Mutating a minibinder against a bacterial DUF4180 protein

The target was a bacterial DUF4180 domain-containing protein, possibly a single domain of it. Its binding site was a mostly helical surface that mixed hydrophobic side chains with polar and charged ones.

Target sequence: MDIEIIECGSSKIAKLSSETVINSVQSATDLMGNADYQGASKIIVSEASLGPLFFDLKTGIAGEILQKVSNYHKQLAIVGEFEKYNSNALKAFIIECNRGNHIFFMPDLCTGQNFQGVPKYRQVSISFY

Starting minibinder, 63 residues: SRMYRALFEGLKEAETIEEAREAVRRVLRERGFRDMKDLAELYVALEENDDAEAVKEFVRRRA

Backbone model:
């Protein structure tokens, strides 16, 4: 599993390569275990790693994968281009996640130090980082 | 689940689907959520229904 460890303040972040696929409960569990072994409390994945079925909420894949993240007490940032999706369920789900403190959807690696992204993601970046 | 019980109480006065969606957002903001399967299932139900009574019944059965 291709993971880069990023140290941010007192936290470690496990950043998954966009070429690595995590589109199942088993691959999500493997990611959680790997992050746990590395001492990372925060994980970054790309939209590409999750695949299209994750973003179709009716499949249940998002619920299954994100439940693993919650069960392992990790925070997850998903980096991607989410405005392209037309599902109202997905749009509302993303907004609700971004209001919380566990799962964050953001358009790029918006670092709190040098945030240059879309203004609505400033608070999301601050909450994750 | 505690989430669905709180949602059931918060949805009592909702008469339109927009009022139901607003009530869901308010309840989740106030109480948080930890069950990601339930949250995803809830938002699918909200999209599939344009009738507040259908959403209330969905929530009642899971409360």
């Amino acid at each position: 599993m291709d993971i880069e460890i990023i140290e941010c303040g007192s936290s470690k972040i496990a950043k998954l390569s966009s070429e690595t696929v995590i589109n199942s409960v088993q691959s999500a569990t493997d990611l959680m275990g790997n992050a746990d072994y590395q001492g990372a409390s925060k994980i970054i994945v790309s939209e590409a790693s999750l695949g299209p079925l994750f973003f179709d909420l009716k499949t249940g894949i998002a619920g299954e994968i994100l439940q693993k993240v919650s069960n392992y007490h990790k925070q997850l940032a998903i980096v991607g281009e989410f405005e392209k999706y037309n599902s109202n369920a997905l749009k509302a789900f993303i907004i609700e996640c971004n209001r919380g403190n566990h799962i964050f959807f953001m358009p790029d690696l918006c670092t709190g130090q040098n945030f240059q992204g879309v203004p609505k993601y400033r608070q999301v970046s601050i909450s994750f980082y | 689940s505690r989430m669905y019980r709180a949602l059931f109480e918060g949805l009592k006065e909702a008469e339109t689907i927009e009022e139901a969606r607003e009530a869901v957002r308010r309840v989740l903001r106030e109480r948080g959520f930890r069950d990601m399967k339930d949250l995803a299932e809830l938002y699918v139900a909200l999209e599939e229904n344009d009738d507040a009574e259908a959403v209330k019944e969905f929530v009642r059965r899971r409360a």

Every structure here was predicted, and every binding outcome was inferred from those models, not measured.

At the start, binder helix 3 supplied most of the interface. Its M36, L39, A40 and Y43 gathered around target F93, while K37 paired with target E64, V44 rested on target L57 and K58, and E47 reached target S87, N88 and A89. From helix 2 and the following loop, binder L28 and F33 leaned on target E96. Each trial mutated the best design so far, called the reference, and was compared with it.

1. L28K with E48W was predicted to weaken binding greatly. In helix 2, lysine traded leucine's packing against target E96 for a hydrogen bond to its backbone, while the tryptophan in helix 3 settled against target K58. Binder Y43 lost its contact with target F93 and its hydrogen bond to E96. These losses may have outweighed the gains, though neither mutation was tested alone.

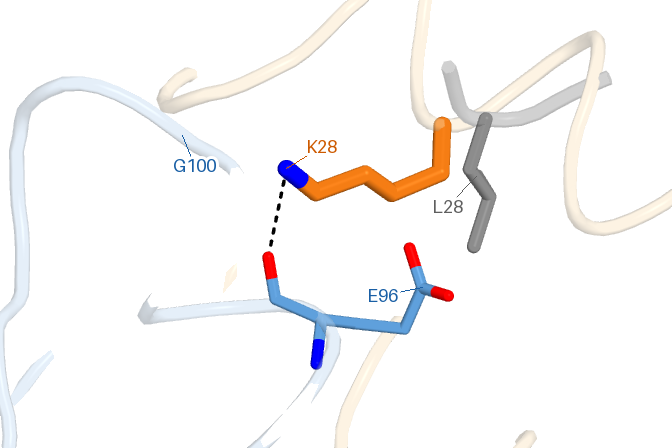
L28K beside target E96 and G100, with the old side chain gray, the new one orange and target residues blue. Here and below, any dashes link polar atoms that lie close in one sampled model; some don't hold up in repeat predictions, and the text doesn't count them.

2. K37R and A52V together were predicted to strengthen binding, and the pair entered the reference. Arginine in helix 3 still lay against target G63, E64 and Q67, though this model lacked lysine's salt bridge and the backbone hydrogen bonds from binder positions 34 and 37. Binder M36, L39 and Y43 gained contacts with target G63, E96 and A89, respectively, so a closer fit may explain the result. Position 52, in helix 4, made no lasting target contact.

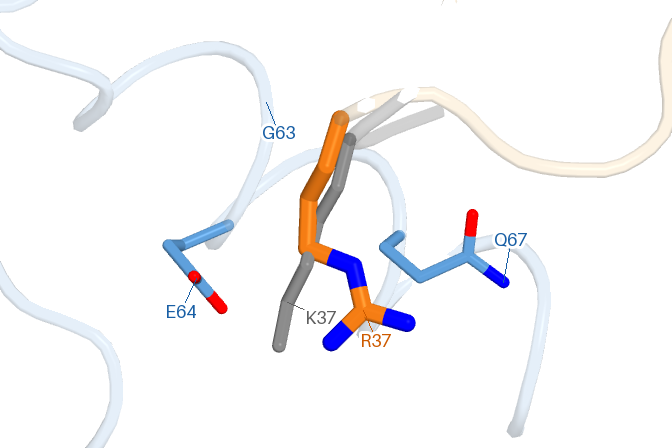
K37R with target G63, E64 and Q67.

3. E47I was predicted to diminish binding sharply. This helix 3 glutamate had formed hydrogen bonds to target S87 and the backbone of N88. Isoleucine could lie against N88 and A89, but a hydrocarbon side chain accepts no hydrogen bonds, which probably accounted for the loss.

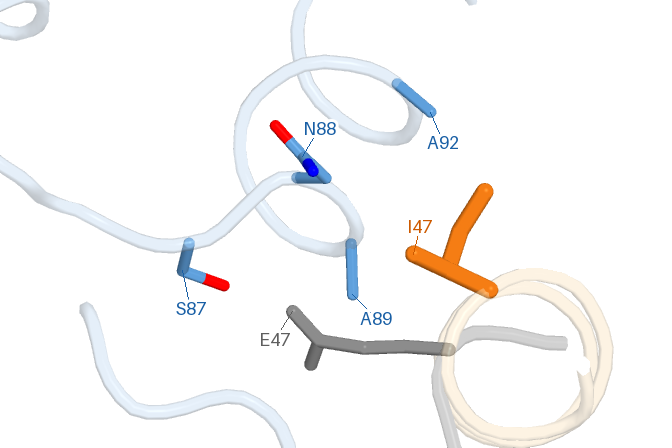
E47I with target S87, N88, A89 and A92.

4. The helix 3 pair L39M and Y43P was predicted to be very harmful. Methionine kept leucine's contacts and added target C97, but proline reached only A89, where tyrosine had also covered A92 and F93. Binder L28 and F33 came away from target E96 as well. Proline lacks the backbone NH that a helix relies on, making it the likelier cause, although it was not tested separately.

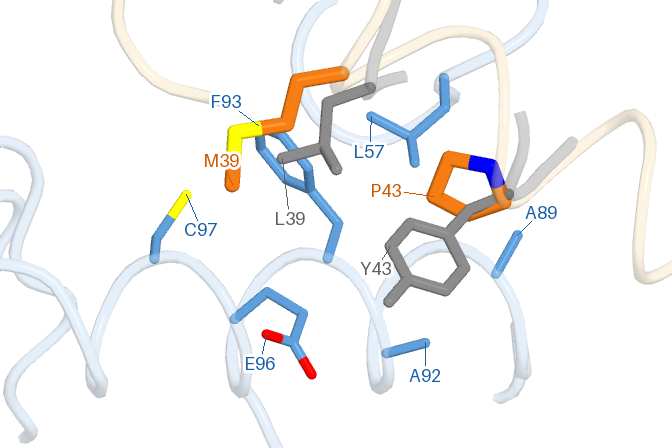
Y43P and L39M with target L57, A89, A92, F93, E96 and C97.

5. M36Y was predicted to boost binding, and it joined K37R and A52V in the reference. Near the start of helix 3, tyrosine kept methionine's contacts with target G63, L66 and Q67, gave up F93, and reached S70, C97 and I103. The larger, flat ring seemed to fill this part of the site better. Binder D35 also gained contact with target Q67, and binder E47 a hydrogen bond to the backbone of target A89.

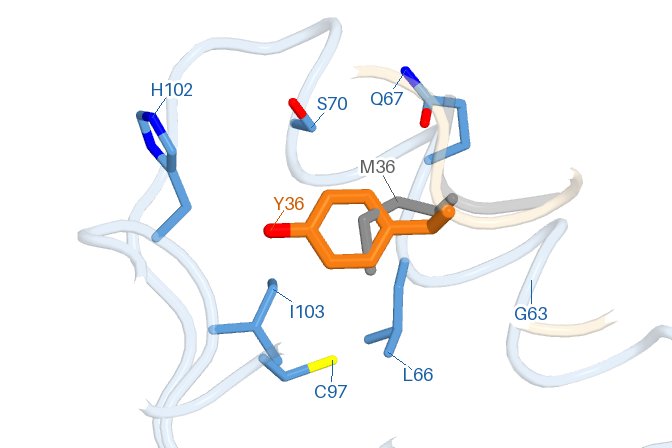
M36Y among target G63, L66, Q67, S70, C97, H102 and I103.

6. With D35P, binding was predicted to weaken greatly. Aspartate, in the loop before helix 3, had rested against target Q67, which proline only grazed. Binder F33 left target E96, and binder Y36 and R37 left target G63, although binder R34 formed a new salt bridge to E96. Proline's restricted backbone may have reshaped the loop and displaced its neighbors.

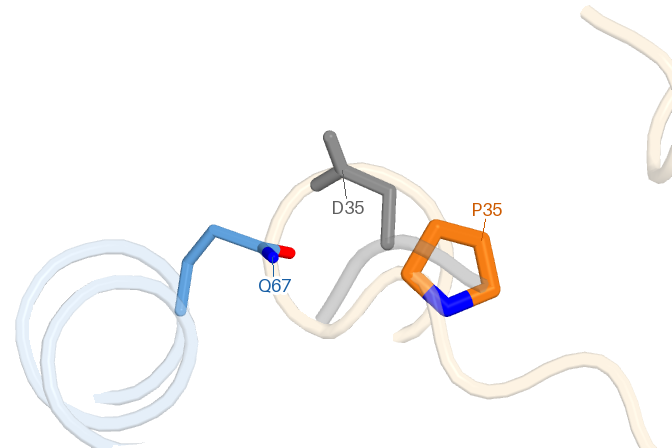
D35P beside target Q67.

7. Y4F and D50P were predicted to be harmless but of no clear benefit, so the reference stayed. Neither position, in helix 1 and a loop respectively, had a lasting target contact before or after. Proline was apparently tolerable in a loop outside the interface.

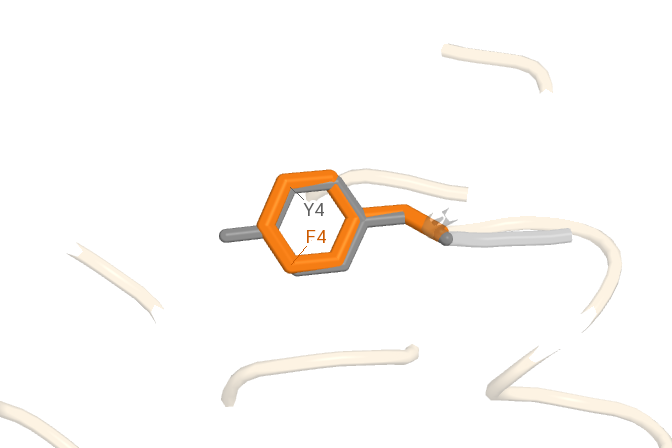
Y4F, with no target residue near enough to draw.

8. Combining the loop mutations F33K and D35H was predicted to diminish binding severely. Lysine lost phenylalanine's contact with target E96, and histidine only brushed target Q67. Binder Y36 also stopped packing against target G63 and Q67. New contacts from binder R34 and R37 apparently did not compensate, again suggesting that this loop helped seat helix 3.

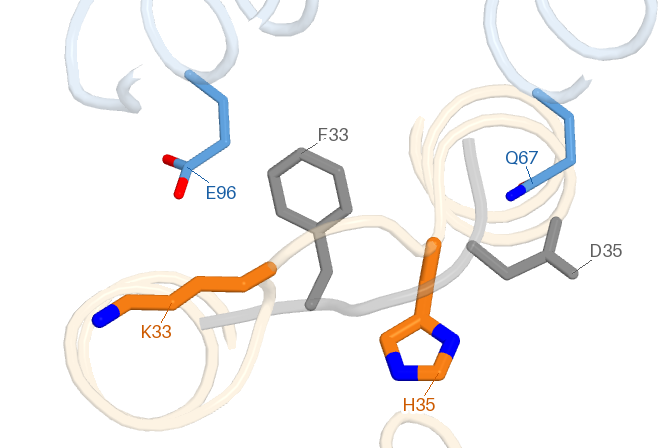
F33K and D35H with target Q67 and E96.

9. F33Y with L46W was predicted to be very harmful. The loop tyrosine did not retain phenylalanine's contact with target E96, and the helix 3 tryptophan lost leucine's contact with target Y129. Binder D35 and Y36 slipped off target Q67 and G63, respectively. Either the added hydroxyl or the bulkier ring could have spoiled the fit.

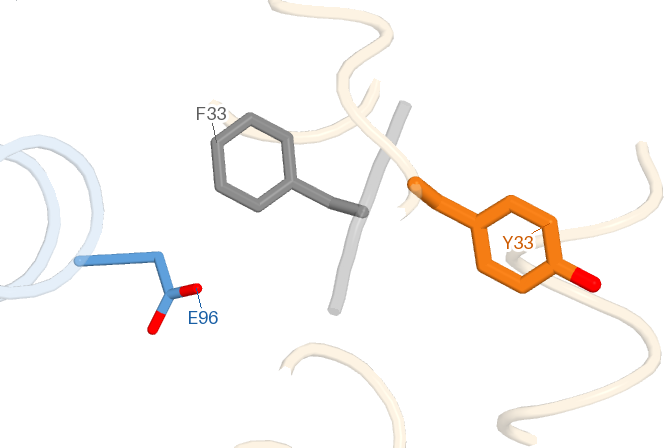
F33Y beside target E96.

10. L28H and E47D were predicted to weaken binding. Histidine scarcely reached target E96, where leucine had packed. Aspartate kept glutamate's charge and its contact with target A89, but lost the hydrogen bonds to S87 and the backbone of N88 and A89. Being one carbon shorter, it probably could not span the gap, though L28H may have shared the cost.

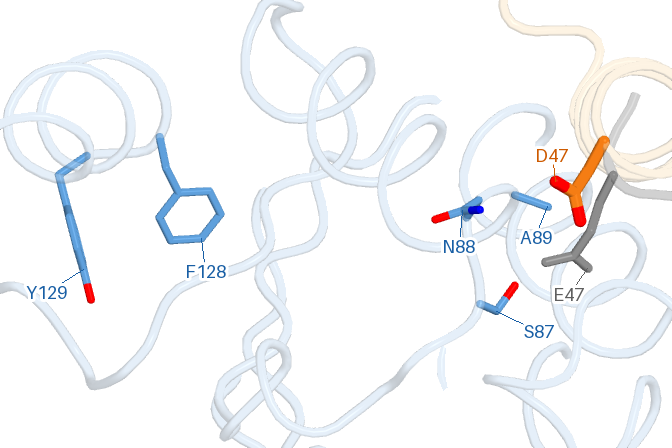
E47D with target S87, N88, A89, F128 and Y129.

11. R21Q and R29A, both in helix 2, left predicted binding essentially unchanged and were not kept. Glutamine dropped a contact with target F128, while alanine removed a positive charge near target R99. Either both effects were minor, or reduced repulsion offset the lost contact.

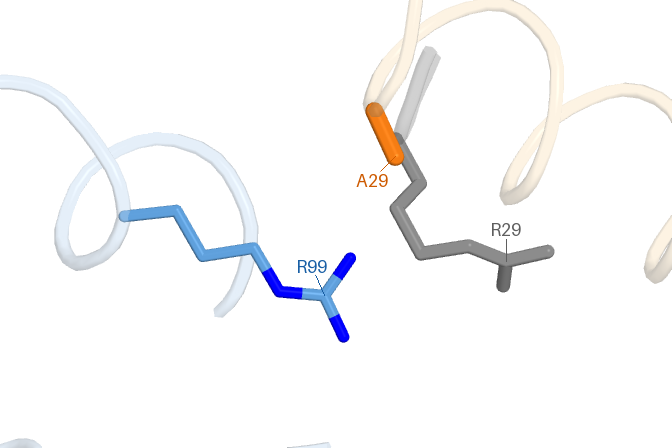
R29A beside target R99.

12. R25N with Y43L was predicted to be roughly neutral, leaving the reference in place. In helix 2, asparagine lost arginine's packing and hydrogen bond with target Y129. Leucine also lost Y129 but still covered target A89, A92 and F93. Set beside the earlier proline, this suggested that position 43 needed a helix-compatible hydrophobic side chain, not necessarily an aromatic one.

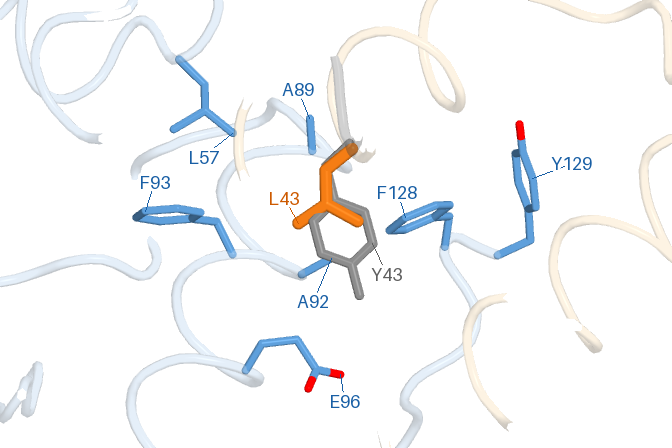
Y43L with target L57, A89, A92, F93, E96, F128 and Y129.

13. Pairing R21F with E47V was predicted to diminish binding. Phenylalanine lost arginine's contact with target F128 and only skimmed A92. Valine sat against target N88 and A89 without glutamate's hydrogen bonds. Since losing the F128 contact had been tolerated in trial 11, the missing bonds were the more plausible cause.

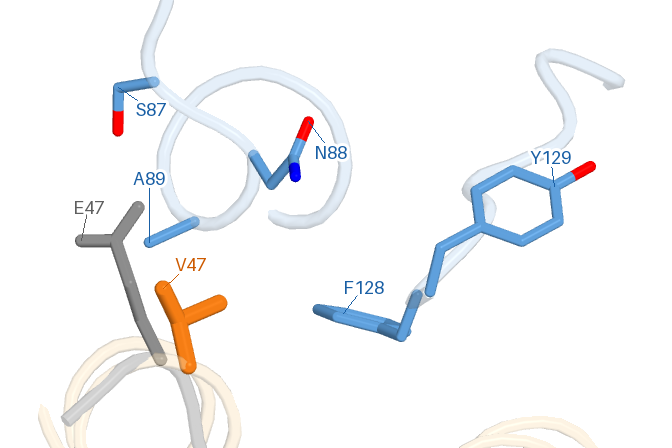
E47V with target S87, N88, A89, F128 and Y129.

14. R25V and L46F were predicted to be harmless, with no clear gain, and were not carried forward. Both positions lost contact with target Y129, which therefore seemed dispensable. That made the lost Y129 contact a poor explanation for trial 9, leaving F33Y or tryptophan's greater bulk as candidates.

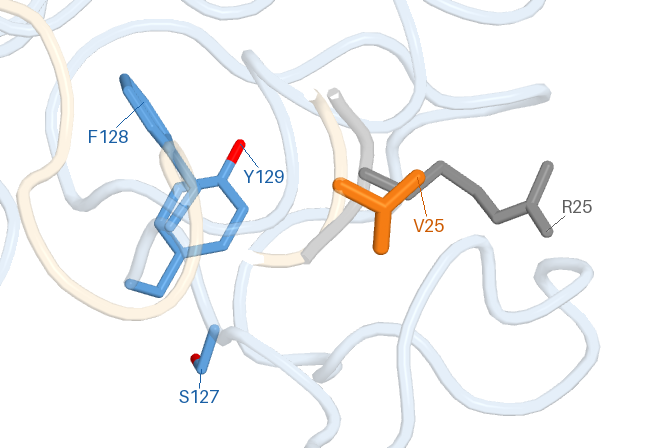
R25V with target S127, F128 and Y129.

15. R34M was predicted to be harmful. Both side chains at this loop position only grazed target Q67, so local contacts did not explain the result. Farther away, binder E47 lost its hydrogen bonds to the backbone of target N88 and A89, hinting at a shift in how helix 3 sat.

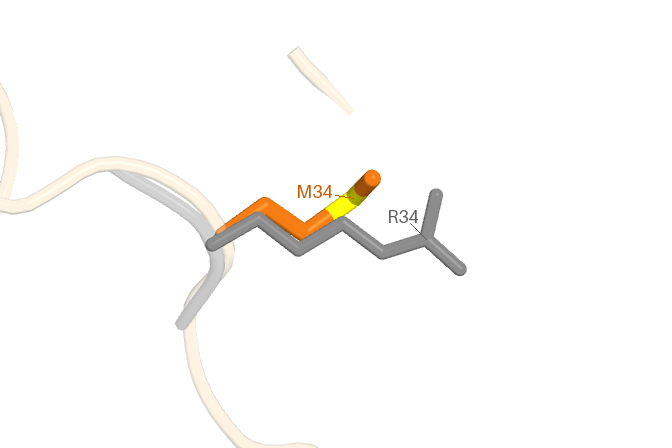
R34M, with no target residue near enough to draw.

16. E47I, now in the reference containing Y36, was predicted to weaken binding. Isoleucine again met target N88 and A89 without glutamate's hydrogen bonds, and binder Y43 lost contact with target A89. A new salt bridge between binder E48 and target K58 apparently could not make up the difference.

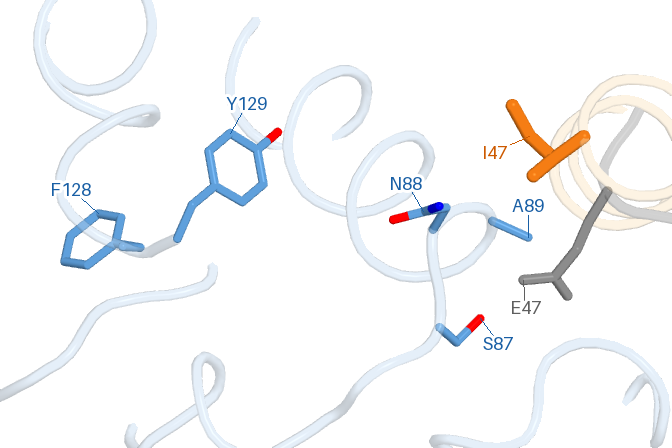
E47I with target S87, N88, A89, F128 and Y129.

The best design was the reference from trial 5, carrying M36Y, K37R and A52V. It was predicted to bind far more strongly than the start, and its interface was modelled with confidence.

Final sequence: SRMYRALFEGLKEAETIEEAREAVRRVLRERGFRDYRDLAELYVALEENDDVEAVKEFVRRRA

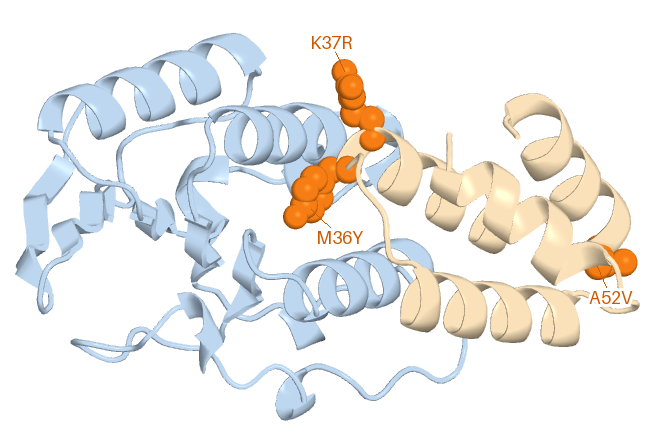
The final complex, with the target pale blue, the binder pale orange and the M36Y, K37R and A52V side chains as orange spheres.

For this target, the predictions favored a binder with helix 3 anchored at both ends. Position 36 did better with tyrosine, whose ring reached target S70, C97 and I103. Position 47 called for glutamate, able to hydrogen-bond to target S87 and the adjoining backbone, and every design with a shorter acid or a hydrophobic residue there fared worse. Between them, binder L39, A40, Y43 and V44 covered the hydrophobic surface around target L57 and F93, with leucine apparently acceptable at 43. Arginine at 37, favored only as tested alongside A52V, formed a salt bridge with target E64 in the final model.

The predictions also favored keeping binder L28 and F33 against target E96, though that evidence came from paired mutations, and leaving binder R34 and D35 intact. They argued against proline at 35 and probably at 43. Contacts with target F128 and Y129 appeared optional, while the loop before helix 3, the hydrophobic face of that helix and the hydrogen bonds of E47 were the features to preserve.